# A nanobody against a Lachnospiraceae Hpt domain

The target, an Hpt domain-containing protein from a Lachnospiraceae bacterium: MSDRLFRESDGIDEDTCLSMYDNSYDFYKLVLESFMNDMEKAVNGMKEHFAAEDAENYRIFVHGLKGVGGSAGATHLVEMATQSNALIKEGKWEEAAKFHEPIINELERLREIIPERIRSHTGQ

The starting nanobody: DVQLVESGGGLVQPGGSLRLSCAASESDFFYALSAWYRQGPGEQRELVAVIFSEFRRAYADSVKGRFTISRDNAKNMVYLLMSNLRPEDTAVYYCNRDPEEPWGQGTQVTVSS

The two are predicted to dock like this:
Amino acid sequence: MSDRLFRESDGIDEDTCLSMYDNSYDFYKLVLESFMNDMEKAVNGMKEHFAAEDAENYRIFVHGLKGVGGSAGATHLVEMATQSNALIKEGKWEEAAKFHEPIINELERLREIIPERIRSHTGQ
Amino acid sequence: DVQLVESGGGLVQPGGSLRLSCAASESDFFYALSAWYRQGPGEQRELVAVIFSEFRRAYADSVKGRFTISRDNAKNMVYLLMSNLRPEDTAVYYCNRDPEEPWGQGTQVTVSS
Repeated sequence: MSDRLFRESDGIDEDTCLSMYDNSYDFYKLVLESFMNDMEKAVNGMKEHFAAEDAENYRIFVHGLKGVGGSAGATHLVEMATQSNALIKEGKWEEAAKFHEPIINELERLREIIPERIRSHTGQ
Repeated sequence: DVQLVESGGGLVQPGGSLRLSCAASESDFFYALSAWYRQGPGEQRELVAVIFSEFRRAYADSVKGRFTISRDNAKNMVYLLMSNLRPEDTAVYYCNRDPEEPWGQGTQVTVSS
């Protein structure tokens, strides 16, 4: 019997996150709920500043996603956000901008997955 | 790069109080959560408290009712108010916003009579 929250195919590093949260699924679920809320704010901020080609303000949201994604175990999101953030810091906006659509798509995928996994989780 | 500096630690008697501060080197940034961790002698680093971007807070069972985390986004500050301190709270306390980034030096809290 498995009490895991995510499936392997979900791409979430559940084990690392649980070790950070005293192996508490209750605590981890609070982190995931906060992540869901922050994803909406991040998407709106990213779209606004991407359209304006405002790299400095765009970076604020991408940097935030790196942090909040890491706390949630969203490793693919963190990889993309880290690369985009680093490229912006190097002044390479055009290269960083290539991560915009992939980051948005990953956020939308996670937005579908996470609530379903929380609702179906039996480990409390 | 953002640098985090912990401060406010010290020697205190059991039952006493301390307020820890975590200052970020950059003034205008967005973070989804901020956290305090601690590491006692010979122990692994453990999570103590978390404050989320919407100001919801969560605590380790060992500190519930005694510790309060708070944040001031305008000042880029996170605080940990520790009350009714016990010898087992003795540790180096660290703040962090991204566990994949380097940890700071921390601030030592020692609870001893």

The site was largely helical. It combined the target's hydrophobic Met20, Tyr21, Phe27, Leu30 and Val31, a polar stretch around Ser34 and Asp38, and a segment from Arg59 to Ser71 containing Gly64 and Gly67. Residues are numbered sequentially along each chain, without an antibody numbering scheme, and all substitutions were in the binder.

Nothing described here was made or measured; structures and binding effects alike were computed. The starting nanobody served as the first running best.

## Arg56 to Glu

Predicted binding for the Arg56 to Glu mutant was weaker than for the running best. In CDR2, the arginine had formed a salt bridge with target Glu33. Glutamate presumably turned that attraction into repulsion, although the mutant could not be placed reliably on the target. Arg56 stayed.

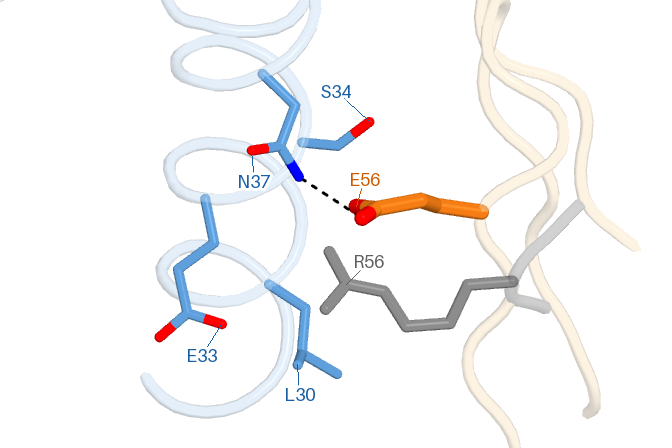
Arg56 to Glu, with the old side chain gray, the new one orange, and target Leu30, Glu33, Ser34 and Asn37 blue. Each close-up shows one of several predicted models, with close polar atoms joined by dashes; the description keeps to bonds found in a majority of the models.

## Phe30 to Tyr and Pro99 to Gly

With Phe30 to Tyr and Pro99 to Gly, the binder's modelled hold tightened. Tyr30 in CDR1 lost phenylalanine's contact with target Gly64, and Gly99 in CDR3 only grazed target Met20, against which proline had rested. The binder's Glu101 also lost its salt bridge to target Lys66. Framework Tyr37, however, gained a hydrogen bond to the backbone of target Met20, perhaps allowed by a more flexible CDR3. Both substitutions were kept.

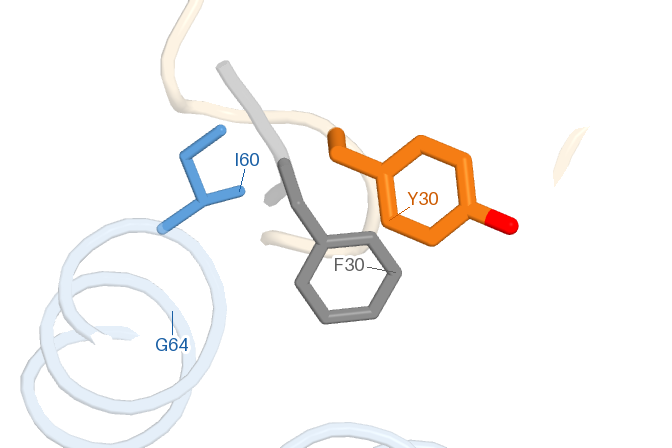
Phe30 to Tyr beside target Ile60 and Gly64.

## Arg56 to Ser and Tyr59 to Asn

After Arg56 to Ser and Tyr59 to Asn, predicted binding fell sharply. Serine could not reproduce the salt bridge to target Glu33, while Tyr59, also in CDR2, had only brushed target Phe27. With no dependable model of the complex, neither substitution could be singled out, and both were dropped.

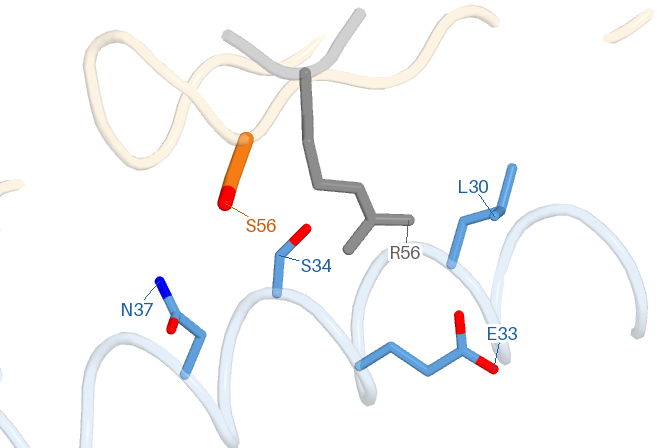
Arg56 to Ser near target Leu30, Glu33, Ser34 and Asn37.

## Asp28 to Trp and Tyr31 to Ser

With Asp28 to Trp and Tyr31 to Ser, recognition was expected to deteriorate greatly. In CDR1, Asp28 had hydrogen-bonded to target His63, and Tyr31 had lain against target Asp38, Phe61, Gly64 and Val68. The mutant's position was uncertain, but losing both a polar partner and a well-seated ring plausibly unsettled the loop. The pair was discarded.

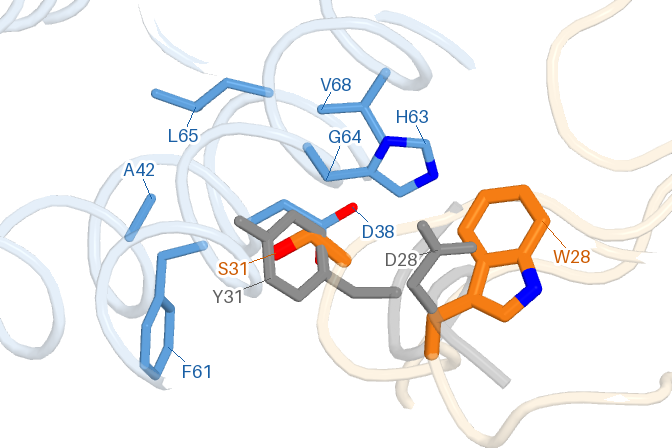
Asp28 to Trp and Tyr31 to Ser, with target Asp38, Phe61, His63, Gly64 and Val68.

## Tyr31 to Phe and Asp98 to Asn

With Tyr31 to Phe and Asp98 to Asn, the modelled complex seemed more tightly bound. Phe31 kept tyrosine's partners and added target Lys41. Asn98 in CDR3 rested on target Gly67, as aspartate had. Binder Asp28 and Leu33 lost their packing against target His63 and Ser71, respectively. Removing a hydroxyl or a charge may have made burial less costly, and both substitutions were carried forward.

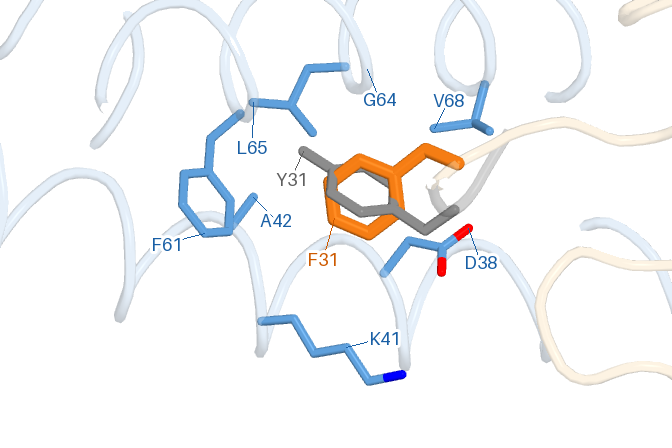
Tyr31 to Phe among target Asp38, Lys41, Phe61, Gly64 and Val68.

## Phe29 to Ser

The Phe29 to Ser mutant was predicted to bind more strongly than the running best. This CDR1 phenylalanine had no persistent partner, and serine merely skimmed target Ile60, so the contacts did not explain the gain. A smaller side chain may have let the loop settle differently. Ser29 was retained.

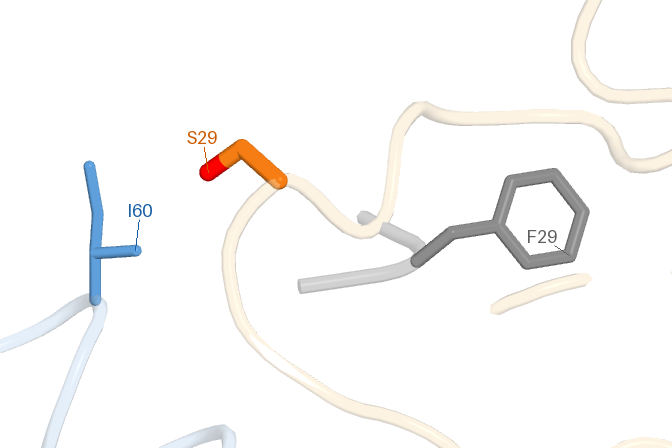
Phe29 to Ser near target Ile60, with the old binder superimposed on the new pose.

## Tyr30 to Ala, Glu54 to Asp and Arg56 to Ser

Computed binding strength with Tyr30 to Ala, Glu54 to Asp and Arg56 to Ser exceeded that of the running best. Tyr30 had by then come to lie against target Ile60 and Phe61; alanine preserved this packing and added a backbone-to-backbone hydrogen bond with target Ile60. Hydrogen bonds also appeared from binder Asp28 to target His63, Ser29 to the target Gly64 backbone, and the Asn98 backbone to target Ser71.

In CDR2, the shorter Asp54 gave up a hydrogen bond to target Ser34 and only grazed target Asn37, but escaped a close approach to the like charge of target Asp38. Ser56 lost arginine's bonds to target Glu33 and the Leu30 backbone, so that salt bridge was dispensable in this setting. All three substitutions were kept.

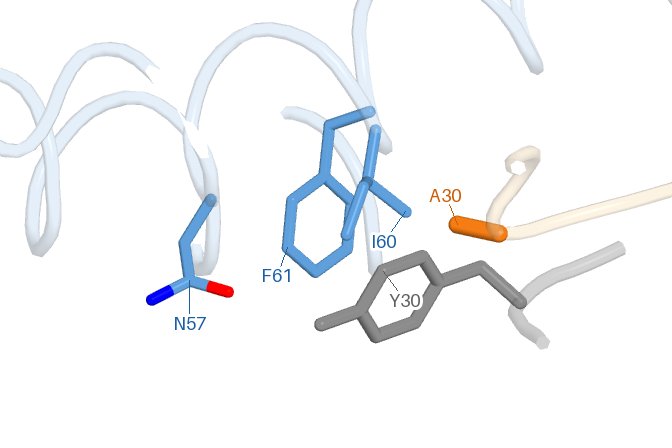
Tyr30 to Ala beside target Asn57, Ile60 and Phe61.

## Leu33 to Asn and Phe52 to Ala

With Leu33 to Asn and Phe52 to Ala, the predicted grip tightened. In CDR1, Asn33 exchanged leucine's contact with target Val31 for a hydrogen bond to target Ser71. In CDR2, Ala52 surrendered most of the ring's packing on target Leu30, Val31 and Ser34. Yet binder Ser53 now hydrogen-bonded to target Ser34, and binder Val50 reached target Tyr21, suggesting that less bulk allowed a closer approach. The pair was adopted.

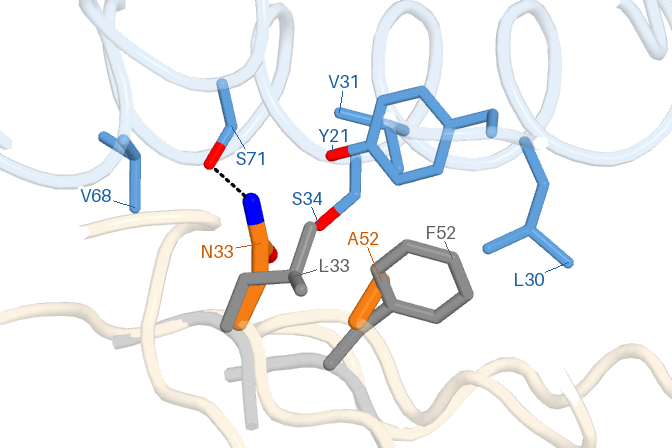
Leu33 to Asn and Phe52 to Ala, with target Tyr21, Leu30, Val31, Ser34 and Ser71.

## Ser34 to Asp, Val50 to Ile, Arg57 to Ile and Ala58 to Gly

Predicted binding improved after Ser34 to Asp, Val50 to Ile, Arg57 to Ile and Ala58 to Gly. Binder position 34, in CDR1, had no lasting contact before or after. In CDR2, Ile50 kept target Phe27 but lost Tyr21, Ile57 brushed target Leu30 as arginine had, and Gly58 met target Phe27 more lightly than alanine. Binder Ser53 lost its side-chain bond to target Ser34, and framework Glu46 neared the like-charged target Asp22. These contacts offered no clear explanation, but all four substitutions went forward.

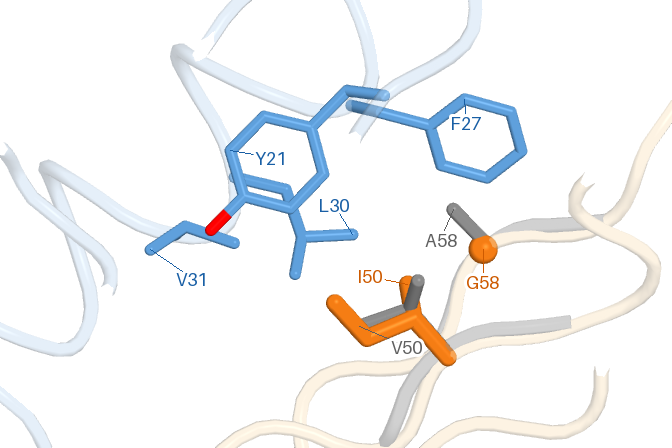
Val50 to Ile and Ala58 to Gly facing target Tyr21, Phe27, Leu30 and Val31.

## Ser53 to Gly

With Ser53 to Gly, recognition was expected to continue essentially unaltered. Glycine lost the hydrogen bond to target Asp38 but kept the backbone bond to target Ser34. Binder Asp54 gained contact with target Asn37, while Ser29 and Phe31 lost contact with target His63 and Lys41, respectively. The hydroxyl apparently contributed little overall, though the running best retained it.

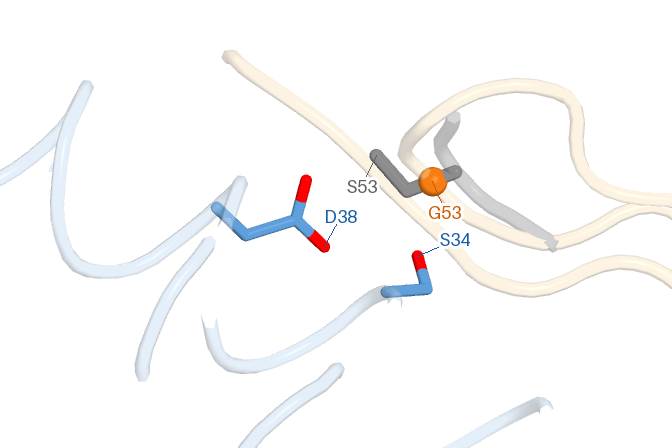
Ser53 to Gly beside target Ser34 and Asp38.

## Ile57 to Tyr

With Ile57 to Tyr, the modelled complex seemed about as tightly bound. Both side chains only skirted target Leu30, suggesting a tolerant position at the rim of the interface. Ile57 stayed.

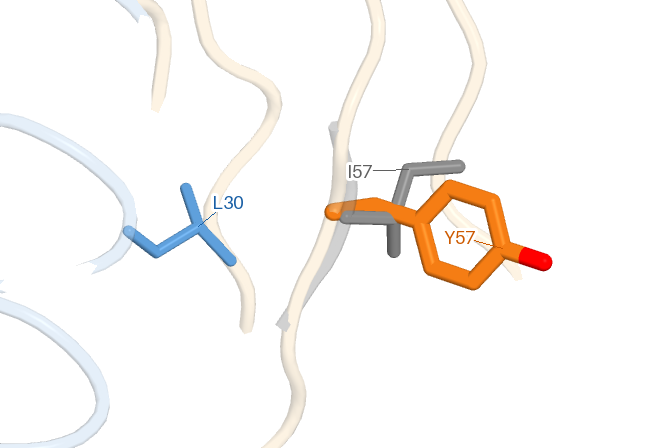
Ile57 to Tyr near target Leu30.

## Phe31 to Trp and Ile50 to Gly

The mutant combining Phe31 to Trp and Ile50 to Gly was predicted to bind more weakly than the running best. Tryptophan reached no new partners, and glycine largely abandoned target Phe27. Binder Asn33, Ser53 and Asn98 gained contacts, but Asp28 lost its salt bridge to target Arg59 and its backbone bond to target His63, from which Ser29 also withdrew. The larger ring may have displaced CDR1, or the missing isoleucine may have left a gap. Neither was kept.

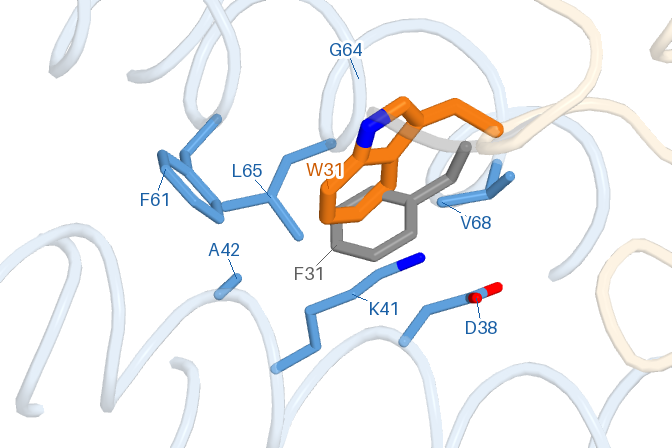
Phe31 to Trp among target Asp38, Lys41, Ala42, Phe61, Gly64 and Val68.

## Gly58 to Asp and Asn98 to Trp

Computed binding strength with Gly58 to Asp and Asn98 to Trp was below that of the running best. Asp58 pressed a charged side chain against hydrophobic target Phe27. Trp98 spread over target Met20, Tyr21 and Ser71, but lost asparagine's contact with target Gly67 and the backbone bond to target Ser71. The added packing apparently could not offset these costs, and the pair was rejected.

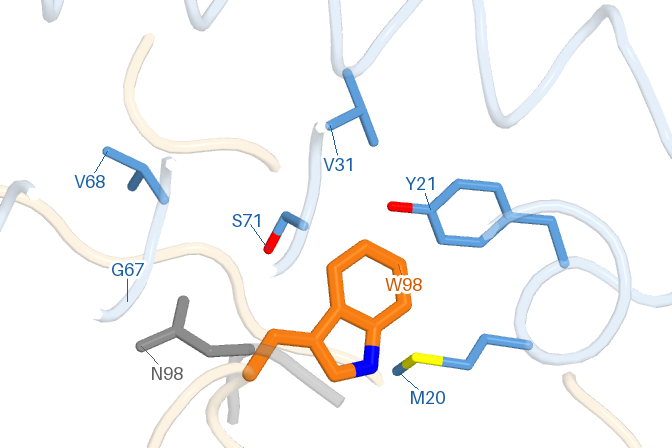
Asn98 to Trp with target Met20, Tyr21, Gly67 and Ser71.

## Ser29 to Asn, Asn33 to Lys and Ser53 to Lys

With Ser29 to Asn, Asn33 to Lys and Ser53 to Lys, the modelled hold loosened greatly. Lys33 left target Ser71 for a hydrogen bond with target Ser34 and a salt bridge with target Asp38. Asn29 lost serine's contacts with target His63 and Gly64, and Lys53 those with target Ser34 and Asp38. Binder Asp28 and Asp54 also lost bonds. The new ion pair evidently did not repay the disruption of both loops, and the mutant was discarded.

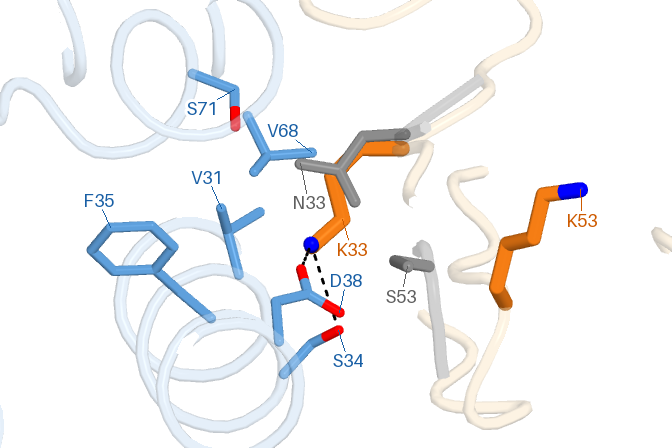
Asn33 to Lys and Ser53 to Lys near target Ser34, Asp38 and Ser71.

## Asp28 to Gln, Ser29 to Tyr, Ala52 to Tyr and Asn98 to Glu

Predicted binding dropped steeply after Asp28 to Gln, Ser29 to Tyr, Ala52 to Tyr and Asn98 to Glu. Gln28 lacked the charge that had paired with target Arg59, the tyrosines restored bulk near target His63 and Ser34, and Glu98 brought charge to the position facing target Gly67. No trustworthy arrangement emerged to distinguish these possible causes, and none of the substitutions was kept.

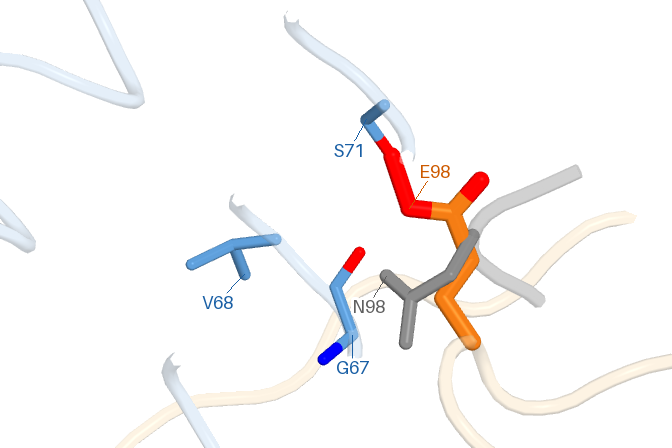
Asn98 to Glu beside target Gly67, Val68 and Ser71.

## Ala52 to Trp and Tyr59 to Asn

With Ala52 to Trp and Tyr59 to Asn, recognition was expected to deteriorate severely. Unlike alanine, Trp52 lay firmly against target Leu30, Val31 and Ser34, hydrogen-bonding to the last. Elsewhere, binder Ser29, Tyr37 and Leu47 lost hydrogen bonds to target Gly64, Met20 and Asp22, respectively, as though the ring propped the proteins apart. Asn59 brushed target Phe27 as tyrosine had, but having now appeared in two poor mutants, it could not be cleared. Both were dropped.

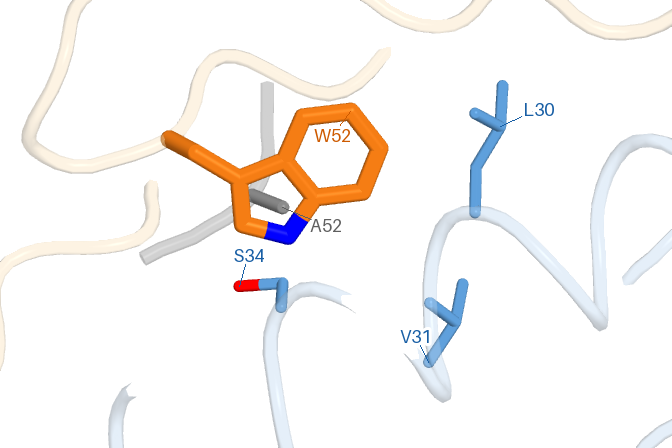
Ala52 to Trp against target Leu30, Val31 and Ser34.

## Asn33 to Trp

With Asn33 to Trp, the modelled complex seemed far more loosely bound. The indole lay against target Tyr21, and the hydrogen bond to target Ser71 disappeared. A compact polar side chain probably suited this space better than a large ring. Asn33 stayed.

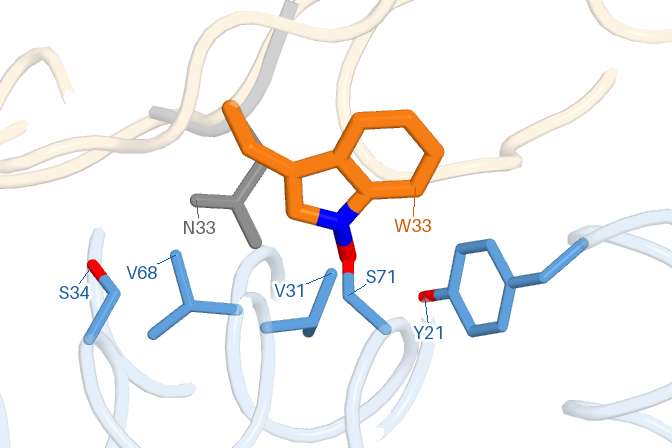
Asn33 to Trp with target Tyr21, Val31, Val68 and Ser71.

## The final design

The best design overall was the mutant that added Ser34 to Asp, Val50 to Ile, Arg57 to Ile and Ala58 to Gly to the earlier accepted substitutions. Its interface was modelled with confidence, and its predicted binding was far stronger than at the start.

Final sequence: DVQLVESGGGLVQPGGSLRLSCAASESDSAFANDAWYRQGPGEQRELVAIIASDFSIGYADSVKGRFTISRDNAKNMVYLLMSNLRPEDTAVYYCNRNGEEPWGQGTQVTVSS

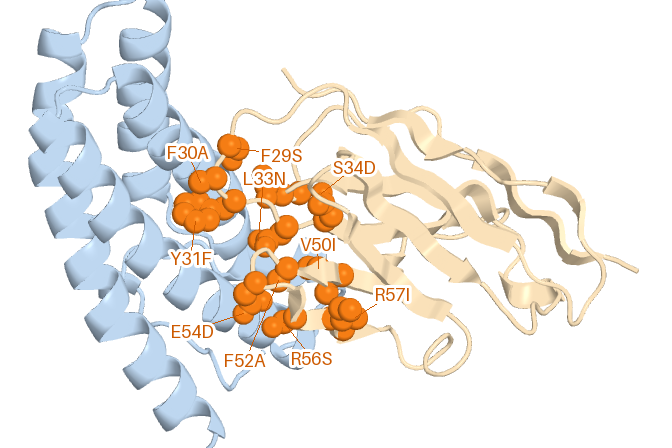
The final complex, with the target pale blue, the binder pale orange, and side chains that differ from the start as orange spheres.

## What the target wants from a binder

The predictions favored a compact CDR1 built around one aromatic ring. Binder Phe31 lay among target Asp38, Lys41, Ala42, Phe61, Gly64 and Val68. Acidic Asp28 engaged target Arg59 and His63, while small Ser29 and Ala30 bonded to the backbone of target Gly64 and Ile60. Neutral amides suited positions 33 and 98, where the Asn33 side chain and Asn98 backbone bonded to target Ser71.

Across the site, hydrophobic Leu47 and Ile50 covered target Phe27, and Tyr37 bonded to the backbone of target Met20. Small Ala52 appeared to leave room for Ser53 and Asp54, whose backbones bonded to target Ser34; in the final model Asp54 also reached target Asn37. The Ser53 hydroxyl and the choice between isoleucine and tyrosine at 57 mattered little.

The predictions argued most directly against tryptophan at 33 and, in the starting design, glutamate at 56. Evidence from combined substitutions also discouraged bulk at 52, replacing Asp28 or Tyr59, and charge against target Phe27. Overall, the models favored small side chains and a close backbone fit over extra contacts made by large residues.